Target, a bacterial DNA-binding transcriptional regulator of the MarR family: MVKERFLPVLRELARCYQAFELHSGRHIRSLGLTSAQFDIIATLGNTPGMCCGELGEKTLITKGTLTGVIDRLESKALVERETALHDRRSVFVKLTPAGEQLFEQVFPAHLAFIRQGFASFTDDELSAIQNMLIRLREAFIQEEKDPS

Starting design, a 90-residue minibinder: SEQDARENLENLTEIGIQIIKLFINRSLDEIEENPDPETRKKLKIALYFKVKSLARSHAAFLAKISGVDEDALFDEVFGDLSAFFFEQAQ

The predicted pose of the binder on its target:
């Protein structure tokens, strides 16, 4: 049987993402948020808001879950919705003043926590990792457009 | 070769485990959105049995391609996943 050289790559990709999710998620929970709530707050922070479609594309939250997480954040007065007069699909979501205040507290704290995991990497190493991940992602996207 | 086949099995086993762990973490995150503690408990129990089912399915796949005993593969896969599940679900 021929060794499948891409299997170790897929294994490490999955292990790396799982390790990051565990590490990041533990810290986010200590800040009083679910990972999905943090993802929305961080994505909306320092923006005027965005439509739900754009928010879904910029977060790692599935469409089936996104509405529920926004509902909960709205019930906590951290986000608010606006609906366009002529297009229901144009629901606009933005942080409230309380949501912006929370973003200003939790986002820098989380960045400082995550930064520690990268302390041993040089800028060149980070660039090399990023470039290879971009190439891999683009290869998968291309296969979805032109499957053999 | 026999070594190549063993390496492929080890990699496929771990890939499946890591994918199911991602599913566990996402599912637990969604469960925490529910405000009712009793509903969260019921959902976590249902998730545990879903994870067991996924572990069985993955072990069956691994057994089919490797000829290794399915129950032995299931014990390995579900042992890892159940330990992870309880660590995350506390």
């Amino acid at each position: 049987m021929v060794k499948e050289r891409f299997l170790p790559v897929l294994r490490e990709l999955a292990r790396c993402y799982q390790a990051f999710e565990l590490h990041s998620g533990r810290h986010i929970r200590s800040l009083g948020l679910t990972s999905a709530q943090f993802d929305i707050i961080a994505t909306l922070g320092n923006t005027p808001g965005m439509c739900c479609g754009e928010l879904g594309e910029k977060t790692l939250i599935t469409k089936g879950t996104l509405t529920g997480v926004i509902d909960r954040l709205e019930s906590k007065a951290l986000v608010e919705r606006e609906t366009a007069l002529h297009d229901r699909r144009s629901v606009f979501v933005k942080l409230t003043p309380a949501g912006e205040q929370l973003f200003e507290q939790v986002f820098p704290a989380h960045l400082a926590f995550i930064r520690q995991g990268f302390a041993s990497f040089t800028d060149d190493e980070l660039s090399a990792i990023q470039n290879m991940l971009i190439r891999l992602r683009e290869a998968f996207i291309q296969e979805e457009k032109d499957p053999s | 070769s026999e070594q190549d086949a063993r390496e492929n099995l080890e990699n496929l086993t771990e890939i499946g485990i890591q994918i199911i762990k991602l599913f566990i973490n996402r599912s637990l995150d969604e469960i925490e959105e529910n405000p009712d503690p009793e509903t969260r408990k019921k959902l976590k129990i249902a998730l545990y049995f879903k994870v067991k089912s996924l572990a069985r399915s993955h072990a069956a796949f691994l057994a089919k391609i490797s000829g290794v005993d399915e129950d032995a593969l299931f014990d390995e896969v579900f042992g890892d996943l159940s330990a992870f599940f309880f660590e995350q679900a506390q």

The site was largely helical, running from the target's N-terminus through L7–R29 to the G32–T34 loop and S35–Q37, with R72 and K76 nearby. All structures and binding changes were computed, reflecting a model's assessment of each interface rather than any measurement.

The first mutant was E32W+E33D, in binder helix 1. The starting design could not be placed reliably on the target, so neither glutamate had assignable contacts. The predicted verdict was a greatly improved binder, which became the best design so far. W32 lay against target R29, G32, L33 and T34. D33 touched target T34, hydrogen-bonded to Q37, made a backbone hydrogen bond with R72 and formed salt bridges with R72 and K76. A broad aromatic ring beside a short acid probably anchored this end of the helix, though their contributions were not separated.

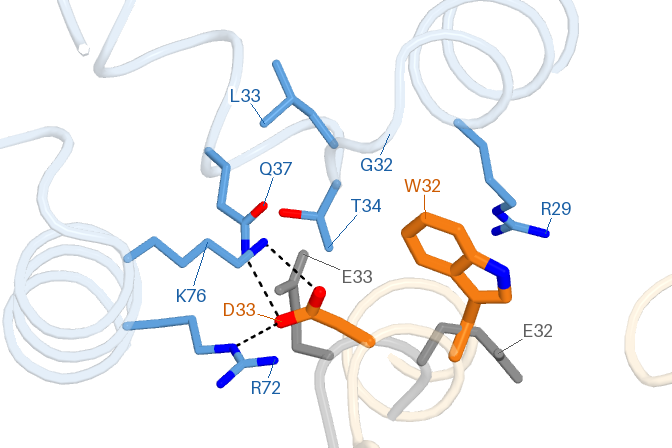
E32W+E33D near target R29, G32–T34, Q37, R72 and K76, with the old binder laid onto the new pose (old side chains gray, new orange, target residues blue). Each close-up shows one of several predicted models, with close polar atoms joined by dashes; some don't hold up in repeat predictions, and the text doesn't count them.

N11Q lengthened a binder residue that touched target L7 and P8 and hydrogen-bonded to R11. This mutant was predicted to engage the target less strongly than the best design so far and was dropped. Q11 kept the L7 and P8 contacts but lost the hydrogen bond, and binder K21 left target Q18. The longer amide may have fitted the space less well.

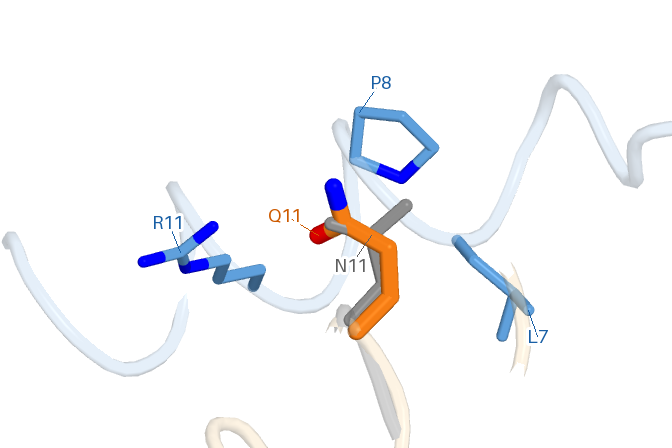
N11Q with target L7, P8 and R11.

N8T+E14R altered binder N8, which touched target E4 and L7 and hydrogen-bonded to the E4 backbone, and binder E14, which rested against target R11 and R15. Predicted affinity was sharply lowered, and the pair was discarded. No reliable binding mode remained. An arginine facing two arginines would be expected to repel them, but loss of the N8 amide could also have contributed.

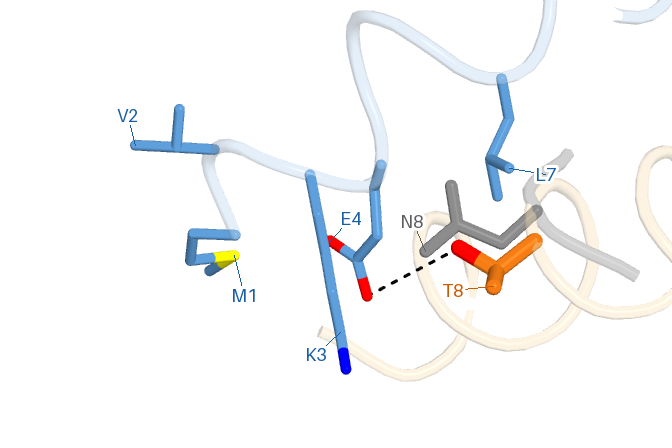
N8T with target M1–E4 and L7.

R26Y replaced a binder arginine that formed a salt bridge with target E21. The binding outlook was likely neutral, so the arginine stayed. Y26 hydrogen-bonded to target Y17, and binder N8 gained contact with target M1, perhaps offsetting the lost charge pair.

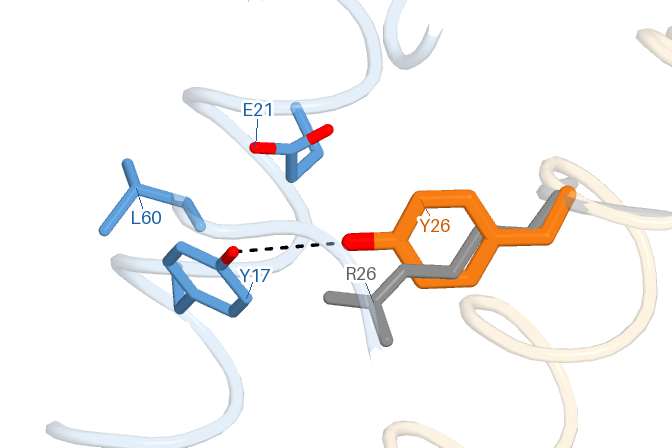
R26Y with target Y17, E21 and L60.

P35S changed a binder loop residue that only grazed target R72. In the model it appeared to compromise binding and was not kept. S35 had no persistent target contact, and binder R26 no longer packed against target E21. Proline may have helped by stiffening the loop just beyond W32 and D33.

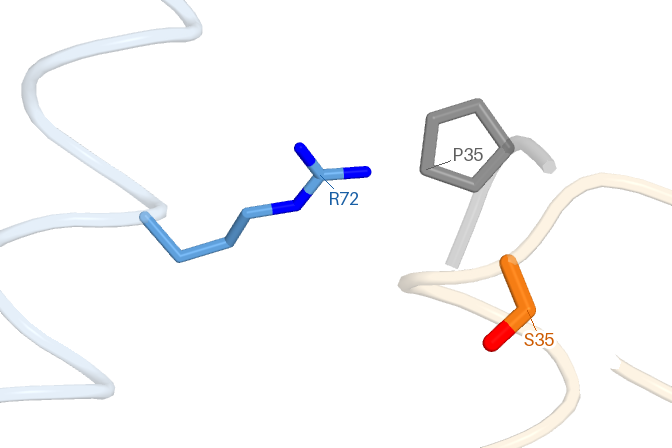
P35S with target R72.

A5I+F84L changed two marginal binder contacts: A5 in helix 1 brushed target M1, and F84 in helix 3 brushed target Q18. The computed outcome was a decline, and neither edit was retained. I5 packed against M1, but a backbone hydrogen bond between binder S1 and M1 disappeared, and L84 made no lasting contact. Gains elsewhere, including a salt bridge from binder E14 to target R15, evidently did not compensate.

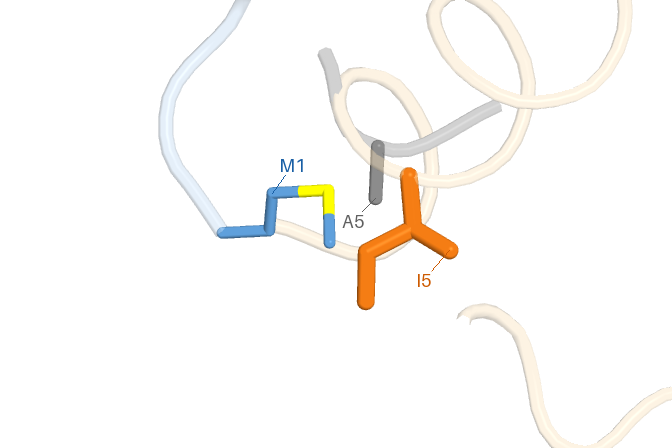
A5I with target M1.

E14D+I15N edited binder E14, against target R11 and R15, and binder I15, against target L10 and R11. The predicted verdict was a severely impaired binder, which was set aside. It had no dependable placement on the target. A polar amide against L10 was a plausible cause, although I15N was not tested alone.

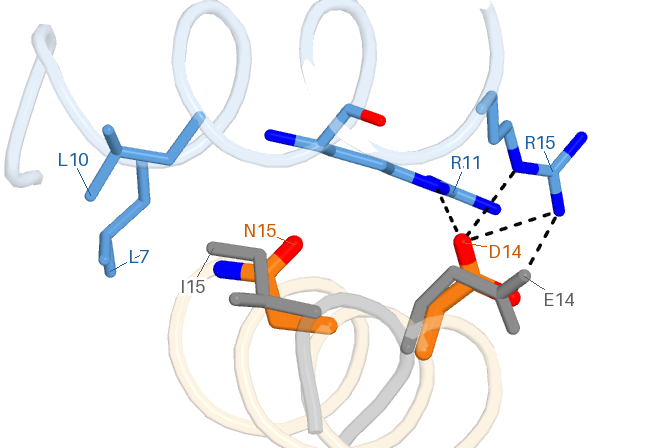
E14D+I15N with target L7, L10, R11 and R15.

I15F put an aromatic ring at the same binder position, where isoleucine met target L10 and R11. This mutant was modelled as binding less strongly than the best design so far, and isoleucine stayed. F15 touched target L10 and A14 but not R11, and binder K21 lost target Q18. The position seemed to require a particular shape as well as hydrophobicity.

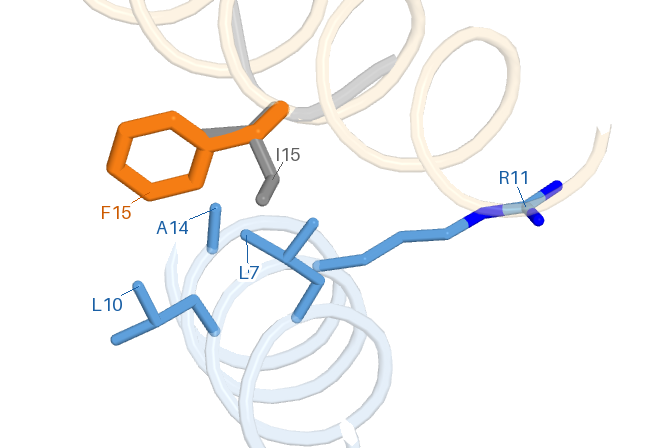
I15F with target L7, L10, R11 and A14.

E14D+L22I combined shortening of the binder acid beside target R11 and R15 with an edit to binder L22, which lay against target Y17, Q18 and E21. Predicted affinity was raised, and both edits were carried forward. D14 formed salt bridges with both arginines, I22 kept Y17 and Q18, and binder R26 gained a hydrogen bond to Y17. The shorter acid may have been better placed, but credit could not be divided. Its presence here also pointed to I15N as the earlier liability.

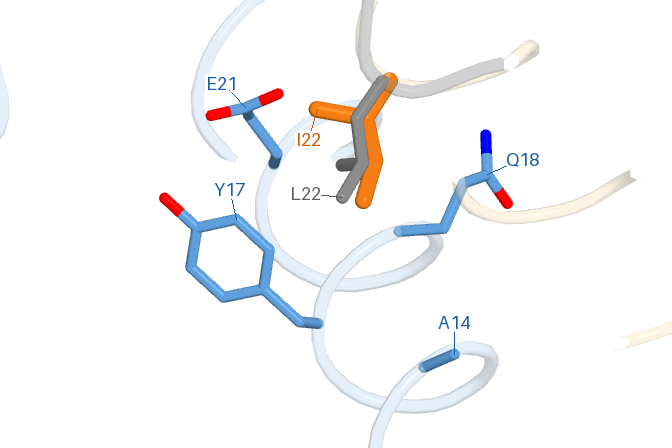
L22I with target A14, Y17, Q18 and E21.

S57A edited a residue in binder helix 2 that had no consistent target contact. The binding outlook was likely positive, and this mutant became the best design so far. A57 likewise made none, so contacts did not explain the gain. Alanine favors helices and may have steadied the fold.

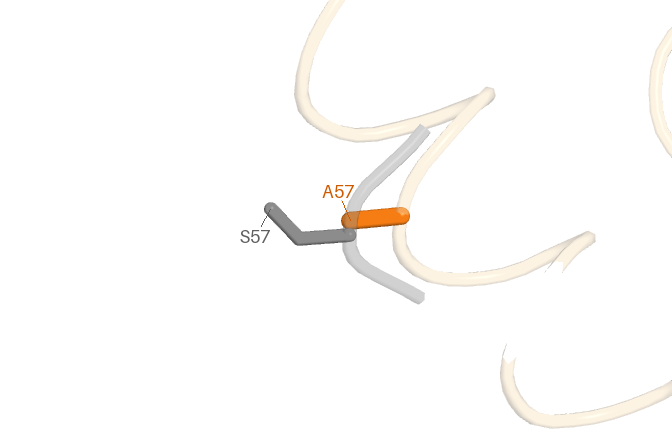
S57A, with no target residue close enough to be drawn.

N11D introduced a charge at binder N11, which now touched target L7, P8 and R11 and hydrogen-bonded to R11. In the model it appeared neutral, and asparagine was retained. D11 kept the packing and formed a salt bridge with R11, while binder N8 lost target M1 and binder F84 lost target L22. With binder D14 already paired to R11, a second acid may have added little.

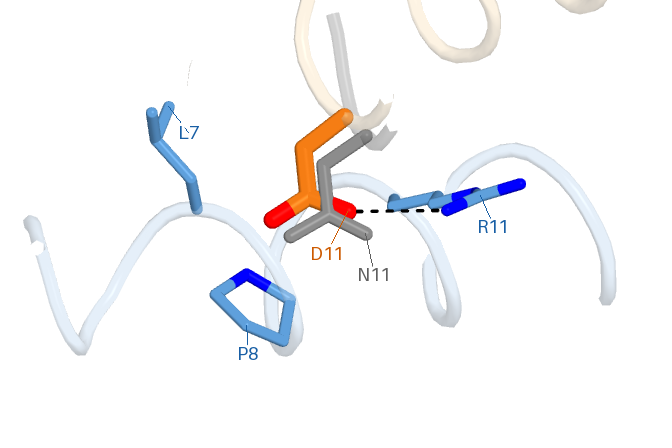
N11D with target L7, P8 and R11.

E7L+N11Q changed binder E7, salt-bridged to target K3, together with binder N11 beside target L7, P8 and R11. The computed outcome was a steep decline, and the pair was rejected. Binder L7 made no stable contact, and binder F84 lost target L22. Q11 kept the R11 hydrogen bond this time, though it no longer packed against R11. Losing the K3 salt bridge probably compounded the penalty predicted earlier for N11Q alone.

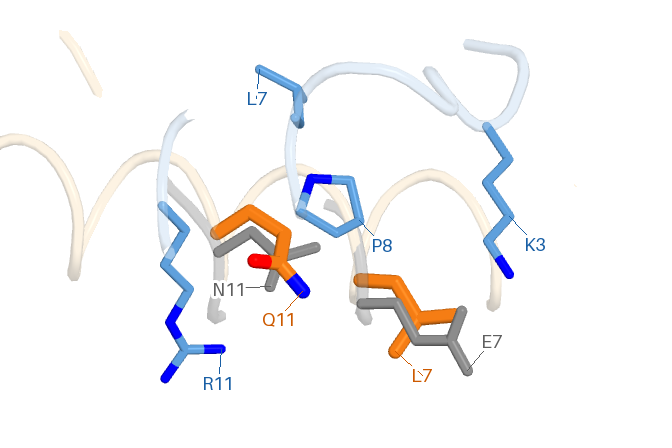
E7L+N11Q with target K3, L7, P8 and R11.

N25R lengthened a binder residue that only skimmed target E21, L22 and R29. The predicted verdict was an improved binder, and the edit was adopted. R25 lay across target E21, L22 and G25, with a salt bridge to E21 and a hydrogen bond to S35. Binder Q18, I22 and R26 also gained packing contacts. These gains apparently outweighed the nearby like charge of target R29 and the loss of hydrogen bonds from binder R26 and Q88.

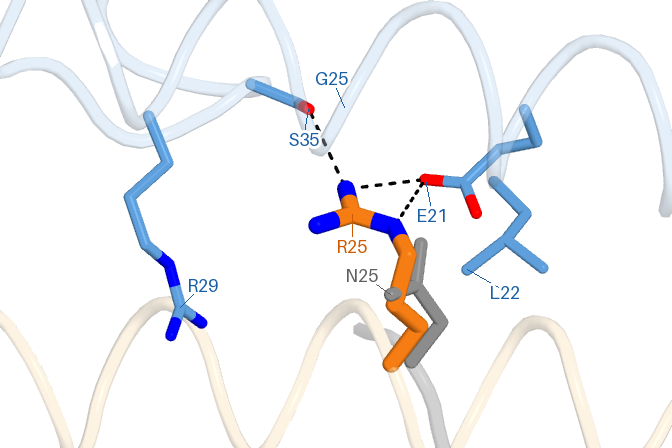
N25R with target E21, L22, G25, R29 and S35.

R25E reversed the charge of that binder arginine, which bridged target E21 and S35. The mutant was predicted to bind more weakly than the best design so far and was dropped. E25 still touched target E21 and L22 and hydrogen-bonded to the L22 backbone, but the salt bridge and S35 bond were gone. Binder I22 and R26 also stopped packing against E21, suggesting that this acid favored a positive partner.

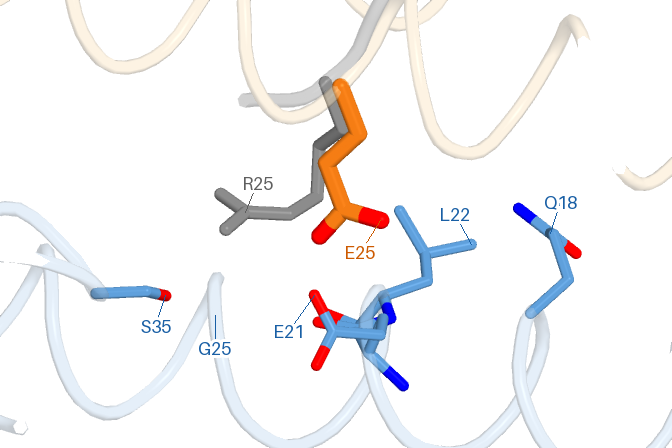
R25E with target Q18, E21, L22, G25 and S35.

I22L+R25N restored two original binder residues, replacing I22, against target Y17, Q18 and E21, and R25, against target E21, L22, G25 and S35. Predicted affinity was lowered, so neither reversion was kept. Binder L22 touched the same residues as isoleucine, whereas N25 made only glancing contacts, and binder R26 and D29 lost interactions with target S35. Loss of the arginine was the likelier cause, consistent with the N25R result.

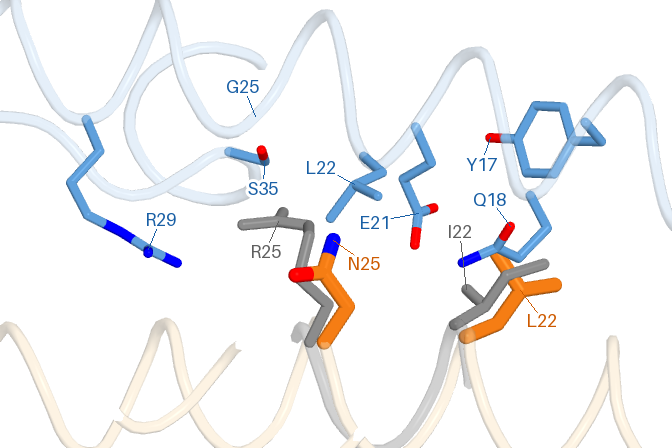
I22L+R25N with target Y17, Q18, E21, L22, G25, R29 and S35.

E87S removed an acid in binder helix 3 that formed a salt bridge with target R26. The binding outlook was likely neutral, and glutamate stayed. S87 had no persistent target contact, suggesting that this peripheral charge pair contributed little.

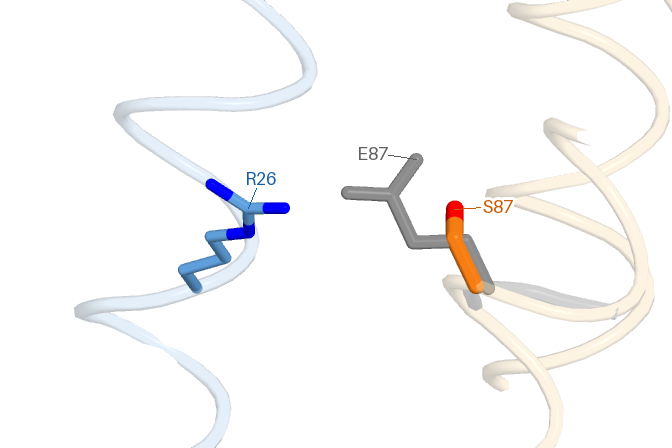
E87S with target R26.

The best design overall carried E14D+L22I+N25R+E32W+E33D+S57A. It had a confidently modelled interface and was predicted to bind far better than the start.

Final sequence: SEQDARENLENLTDIGIQIIKIFIRRSLDEIWDNPDPETRKKLKIALYFKVKSLARAHAAFLAKISGVDEDALFDEVFGDLSAFFFEQAQ

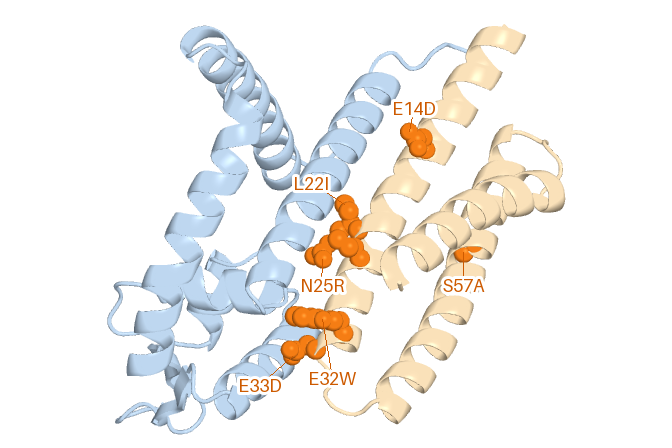
The final complex, with the target pale blue, the binder pale orange and side chains that differ from the start as orange spheres.

Overall, the predictions favored one long binder helix matched to the target's alternating charges. At one end, they favored the pairing of aromatic W32 on the target's G32–T34 loop with acidic D33 at target R72 and K76. In the middle, they favored a long cation at binder position 25 for target E21 and S35, an aliphatic residue at 22 against target Y17 and Q18, and isoleucine at 15 against target L10. Toward the other end, the preferred design had acids at 14 for target R11 and R15 and at 7 for target K3, asparagine at 8 for the target backbone, and a short asparagine or aspartate at 11. Away from the main contacts, proline at 35 and alanine at 57 were preferred, while the salt bridges from binder positions 26 and 87 appeared individually dispensable.

The predictions disfavored glutamine at binder position 11, phenylalanine at 15 and an acid or short amide at 25. Arginine at 14, asparagine at 15, threonine at 8 and leucine at 7 also looked best avoided, although each was seen only alongside another edit.